A surface that mixes carboxylates with exposed aliphatic side chains sets a binder two tasks: covering the nonpolar groups, and leaving the nearby charges either solvated or paired. The site considered here, formed by helices and loops of a CRM domain-containing protein from unclassified Candidatus Bathyarchaeota, is such a surface. The binder is a nanobody, numbered sequentially along its chain rather than by an antibody scheme. All structures and binding outcomes described here are computed, and none has been measured.

Target sequence: MTIPLEKLRRLRAQAHGLKPLVQIGKEGVTEAQVETIKRHLDHHELIKVKFNEHKDQRRELSAIIAEKTGSEQVSLTGNTLTLYRANPDPAKRKVSP

Starting nanobody: QVQLQESGGGLVQAGGSLRLSCAASGHTSSIFVMGWFRQAPGKEREFVGAINVVIGRTSYADSVKDRFTISRDNAKNTVYLEMNNLKPEDTAVYYCAAQRIGRLRLRTPERYDYWGQGTQVTVSS

At the outset, the nanobody's Phe32, Asn52, Val54, Ile55 and Leu104 gather around target Ile64. Its Arg57 and Arg105 form salt bridges with target Glu60 and Asp56, respectively, while its His27 and Ser29 hydrogen-bond to target Glu31. Each variant is made from, and compared with, the best design so far, called the reference.

Leu106Phe, in CDR3, is predicted to improve binding. The leucine has no lasting contact with the target, and the phenylalanine only grazes target Glu60. Elsewhere, binder Arg57 settles against Glu60, binder Ile101 shifts from target Glu27 to Thr30, and binder Ser29 loses its hydrogen bond. The benefit may therefore be indirect, arising from how the loops sit. This variant becomes the reference.

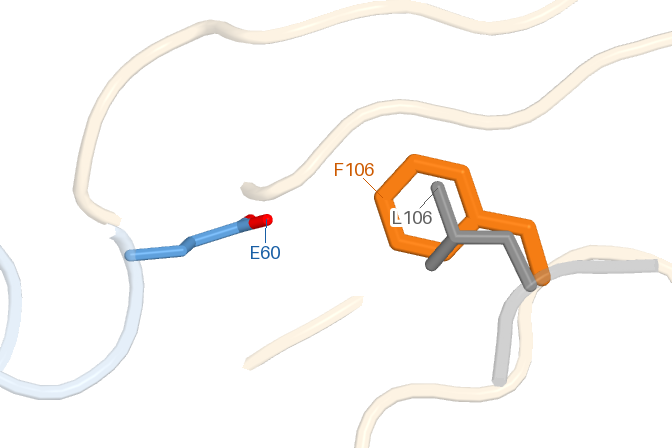
Leu106Phe beside target Glu60, with the old side chain in gray, the new one in orange and the target in blue. Throughout, dashed lines are the polar contacts of just the one model drawn; some don't hold up in repeat predictions, and the text doesn't count them.

Leu104Ile, also in CDR3, is predicted to impair binding. Leucine lies against target Glu60, Leu61 and Ile64 and makes a backbone hydrogen bond to target Gln57, whereas the isoleucine variant cannot be placed reliably. Branching next to the backbone may fit poorly here, and leucine stays.

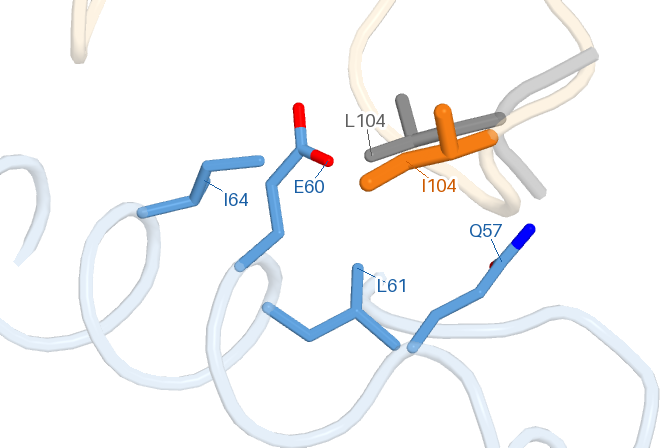
Leu104Ile with target Gln57, Glu60, Leu61 and Ile64.

A variant combining Ile101Thr and Asp113Asn in CDR3 is predicted to bind better. Isoleucine's packing against target Thr30 gives way to light threonine contacts with target Glu27, Val29 and Thr30, while position 113 has no stable contact in either form. Binder Ser29 regains its hydrogen bond, and binder Phe32 and Asn52 gain packing against target Thr30 and Ile64, respectively. A smaller polar residue may suit this loop, or removing a negative charge may suit an acidic site. The effects cannot be separated, and both changes are kept.

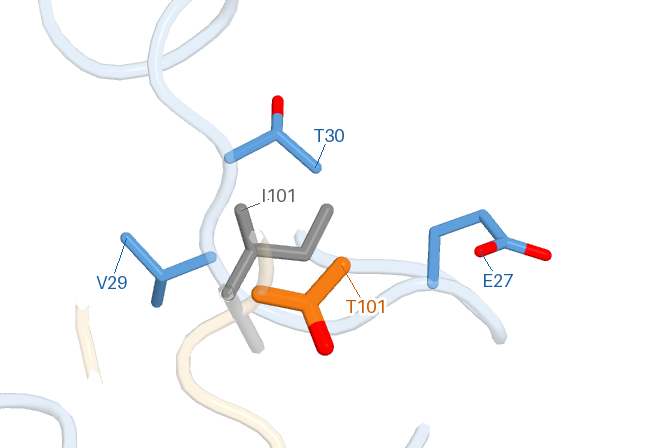
Ile101Thr with target Glu27, Val29 and Thr30.

With Asn52Ser in CDR2, the nanobody is predicted to bind far better. Asparagine rests against target Ile64, which serine scarcely reaches, and binder Leu104 loses packing against target Gln57 and Leu61. These losses do not explain the gain, although a smaller residue might ease crowding beside the helix. Ser52 enters the reference.

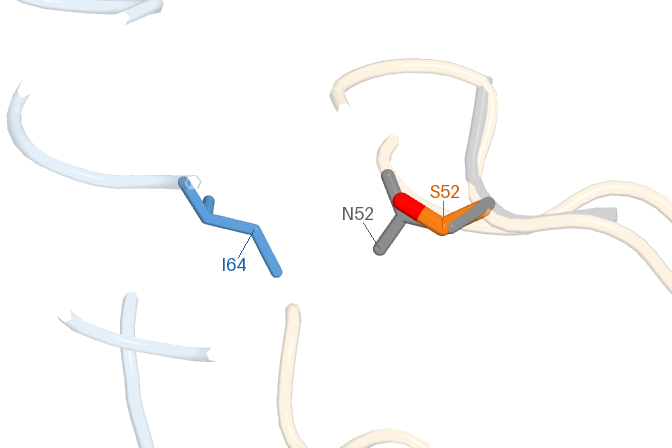
Asn52Ser beside target Ile64.

Ser30Ala, in CDR1, is predicted to leave binding essentially unchanged. Either residue merely brushes target Glu31, suggesting that the hydroxyl contributes little. The reference retains serine.

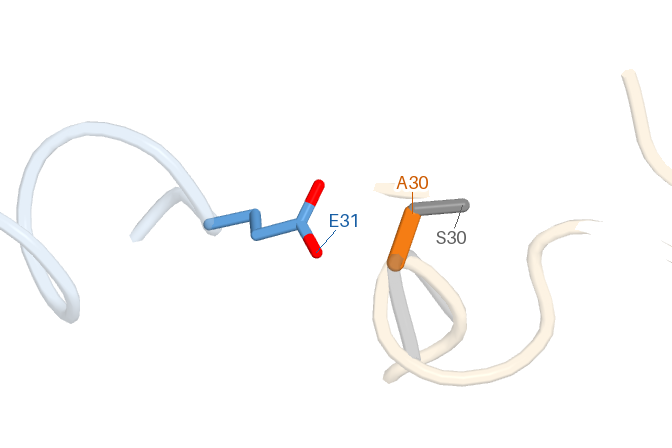
Ser30Ala beside target Glu31.

Together, Ser52Asn in CDR2 and Thr101Pro and Arg103Ser in CDR3 are predicted to impair binding greatly. The restored asparagine hydrogen-bonds to target Glu60, and proline, like threonine, makes only glancing contact. Serine at 103 gives up arginine's packing against target Glu27 and His54 and its backbone hydrogen bond to target Gln57. Binder His27 also loses its hold on target Glu31. Reversing the favorable change at 52 probably contributes, but no single cause is isolated, and all three are discarded.

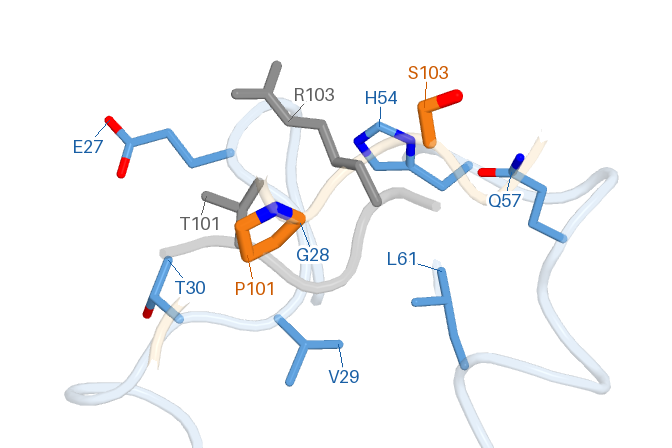
Arg103Ser and Thr101Pro with target Glu27, Gly28, Val29, Thr30, His54, Gln57 and Leu61.

The variant pairing Val54Leu in CDR2 with Thr101His in CDR3 is predicted to bind far worse. In the reference, the valine sits against target Ile64, Glu67 and Lys68, and the threonine skims the loop around target Val29. Both replacements add bulk, but with no dependable model of the complex, crowding remains a conjecture. Neither is kept.

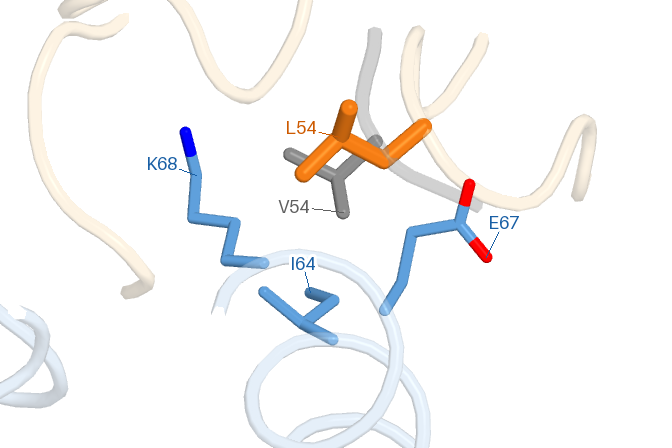
Val54Leu with target Ile64, Glu67 and Lys68.

Ile55Leu, in CDR2, is predicted to impair binding severely. Both isomers contact target Glu60, Ala63 and Ile64, and binder Leu104 even gains packing against target Leu61, so the contacts do not account for the loss. Isoleucine, whose shape may match the helix more closely, stays.

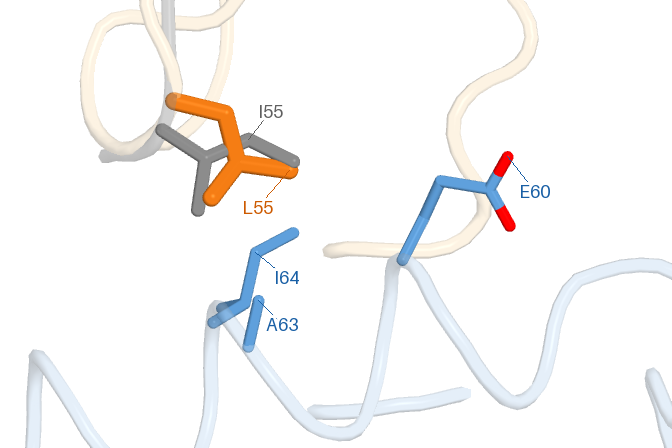
Ile55Leu with target Glu60, Ala63 and Ile64.

The Ser52Trp variant is predicted to bind much worse. Serine just reaches target Ile64, and with tryptophan no convincing bound arrangement emerges. Serine's advantage over both asparagine and tryptophan suggests that space is limited here, and it is retained.

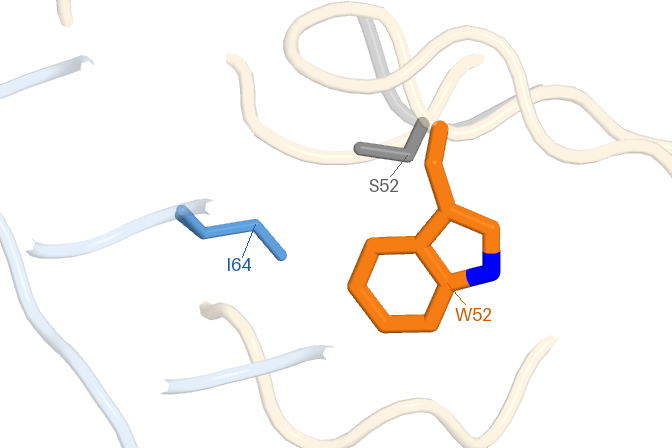
Ser52Trp beside target Ile64.

Gly102Gln, in CDR3, is predicted to impair binding greatly. The main-chain hydrogen bond with target Val29 survives, and the new side chain reaches target Leu61 and Ile64. Neighboring residues gain contacts too, but binder Leu104 loses target Ile64 and binder Ile55 loses target Glu60. Glutamine may be pushing a polar amide onto a nonpolar patch and displacing better partners. Glycine remains.

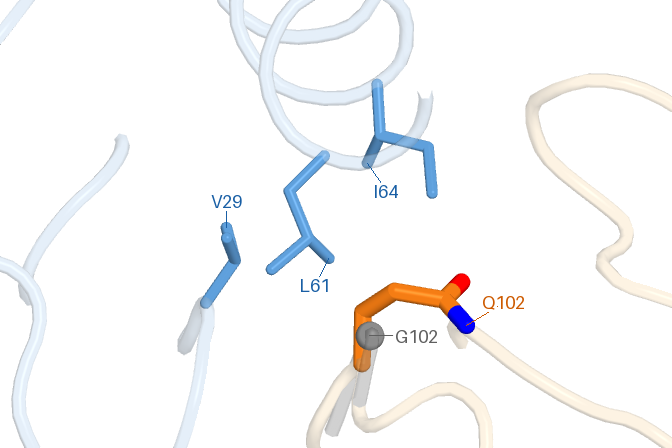
Gly102Gln with target Val29, Leu61 and Ile64.

A variant carrying His27Leu, Arg57Lys and Arg103Ile, one change in each CDR, is predicted to bind better. Leucine abandons histidine's contacts with target Glu31, and binder Ser29 loses its bond to the same residue. Lysine preserves the salt bridge to target Glu60 without arginine's packing. Isoleucine covers target Glu27, Gly28 and His54, adding the glycine contact but lacking the backbone bond to target Gln57, while binder Leu104 slips off target Ile64. A closer nonpolar fit at 103 could outweigh these losses, though credit cannot be assigned to one change. All three pass into the reference.

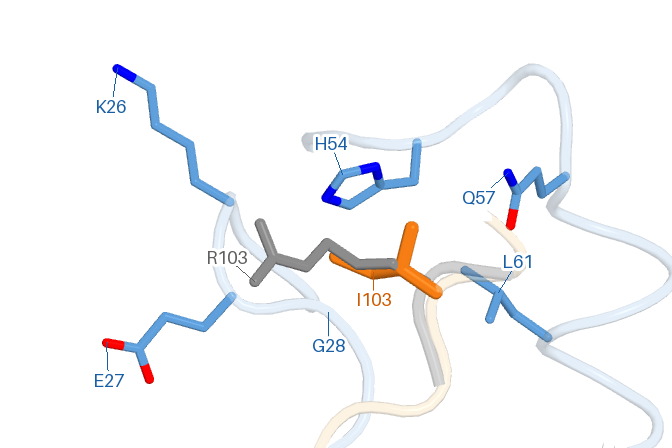
Arg103Ile with target Lys26, Glu27, Gly28, His54, Gln57 and Leu61.

Ile103Ser is predicted to impair binding. Serine keeps contact with target His54 and recovers the backbone hydrogen bond to target Gln57, but no longer covers target Glu27 and Gly28. Packing against that loop appears to be worth more than the bond, and isoleucine stays.

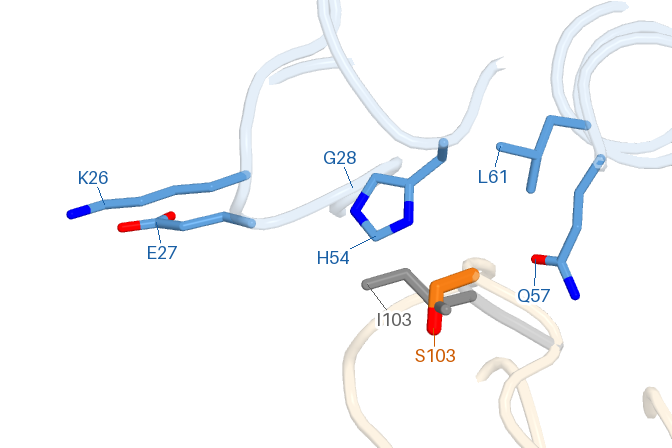
Ile103Ser with target Lys26, Glu27, Gly28, His54, Gln57 and Leu61.

With Phe32Val in CDR1, the nanobody is predicted to bind worse. The ring spans target Val29, Thr30, Glu31, Ile64 and Lys68, whereas valine only grazes Ile64. Binder Thr101 gains contacts with the target loop, but binder Arg105 loses its salt bridge. Valine seems too short to bridge loop and helix, and is not adopted.

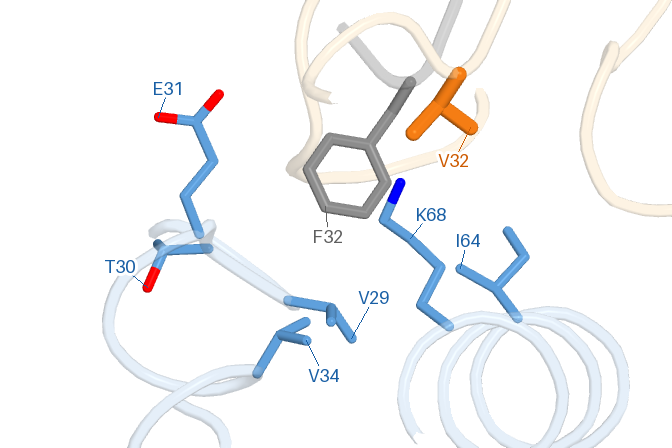
Phe32Val with target Val29, Thr30, Glu31, Val34, Ile64 and Lys68.

Val54Trp is predicted to impair binding. The indole meets the same target residues as valine, namely Ile64, Glu67 and Lys68. Its extra bulk finds no new partner and may be awkward to accommodate. The reference keeps valine.

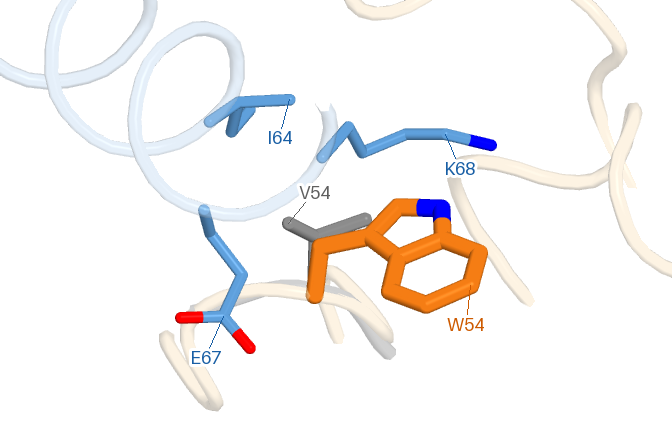
Val54Trp with target Ile64, Glu67 and Lys68.

Combining Arg100Glu and Leu104Tyr in CDR3 gives a variant predicted to bind far worse. Glutamate loses arginine's faint contacts with target Val29 and Thr30. Tyrosine preserves leucine's contacts with target Gln57 and Glu60 and adds Ile64, but the salt bridge from binder Arg105 to target Asp56 disappears. Charge reversal near an acidic surface, the larger ring, or both could be responsible. Neither change is kept.

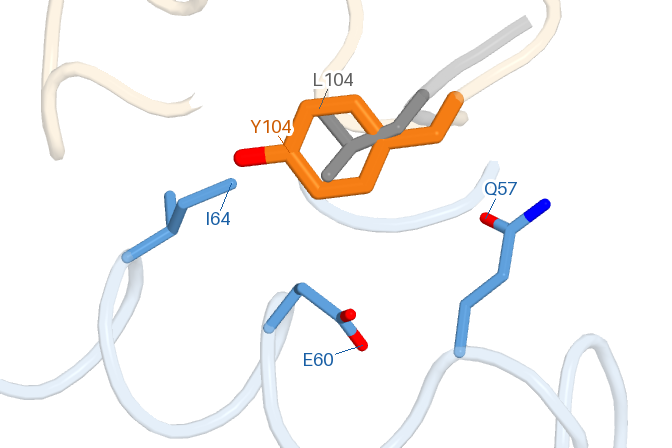
Leu104Tyr with target Gln57, Glu60 and Ile64.

Ile103Glu is predicted to impair binding severely. Like serine, glutamate retains target His54 but loses target Glu27 and Gly28. It also brings a carboxylate near that of Glu27, and repulsion would plausibly explain the larger penalty. Isoleucine is retained.

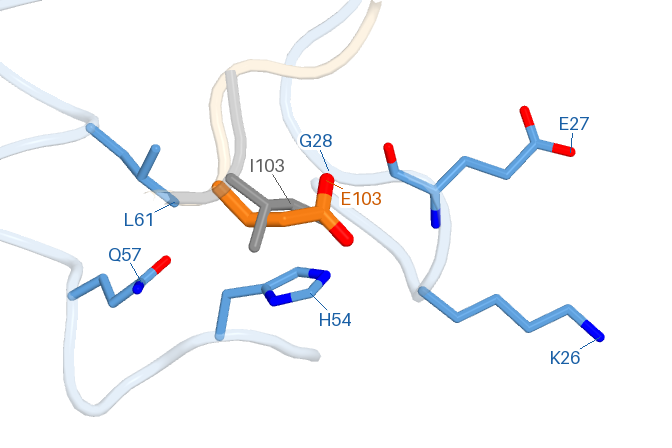
Ile103Glu with target Lys26, Glu27, Gly28, His54, Gln57 and Leu61.

The best design overall carries His27Leu, Asn52Ser, Arg57Lys, Ile101Thr, Arg103Ile, Leu106Phe and Asp113Asn. It is predicted to bind far better than the starting nanobody, and its interface is modelled with confidence.

Final sequence: QVQLQESGGGLVQAGGSLRLSCAASGLTSSIFVMGWFRQAPGKEREFVGAISVVIGKTSYADSVKDRFTISRDNAKNTVYLEMNNLKPEDTAVYYCAAQRTGILRFRTPERYNYWGQGTQVTVSS

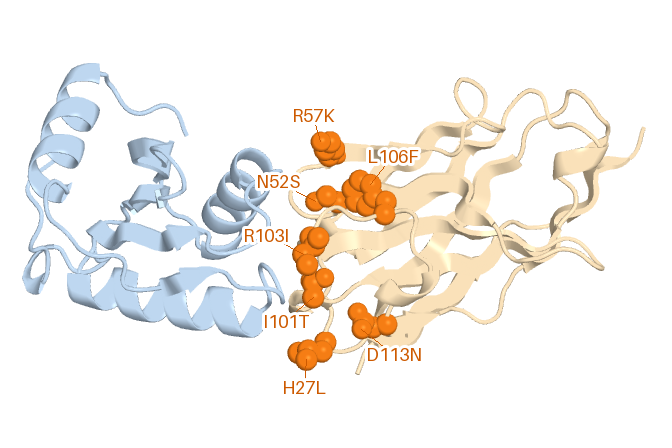
The final complex, with the target in pale blue, the binder in pale orange and side chains that differ from the start as orange spheres.

Against this target, the predictions favor closely fitted nonpolar packing around target Ile64, supplied by an aromatic ring at binder position 32, a compact valine at 54 and isoleucine at 55, with a small serine alongside at 52. In CDR3 they favor glycine at 102, bonded to the main chain of target Val29, isoleucine at 103 over target Glu27, Gly28 and His54, and leucine at 104 against target Gln57 and Glu60. Positive side chains at binder positions 57 and 105 pair with target Glu60 and Asp56, whereas hydrogen bonds to target Glu31 appear dispensable.

The predictions disfavor added bulk at binder positions 52, 54 and 102, a small residue at 32 or 103, and especially a negative charge at 103. Even exchanging leucine and isoleucine at 55 or 104 is predicted to impair binding, which suggests that this site asks for a particular shape as well as hydrophobicity.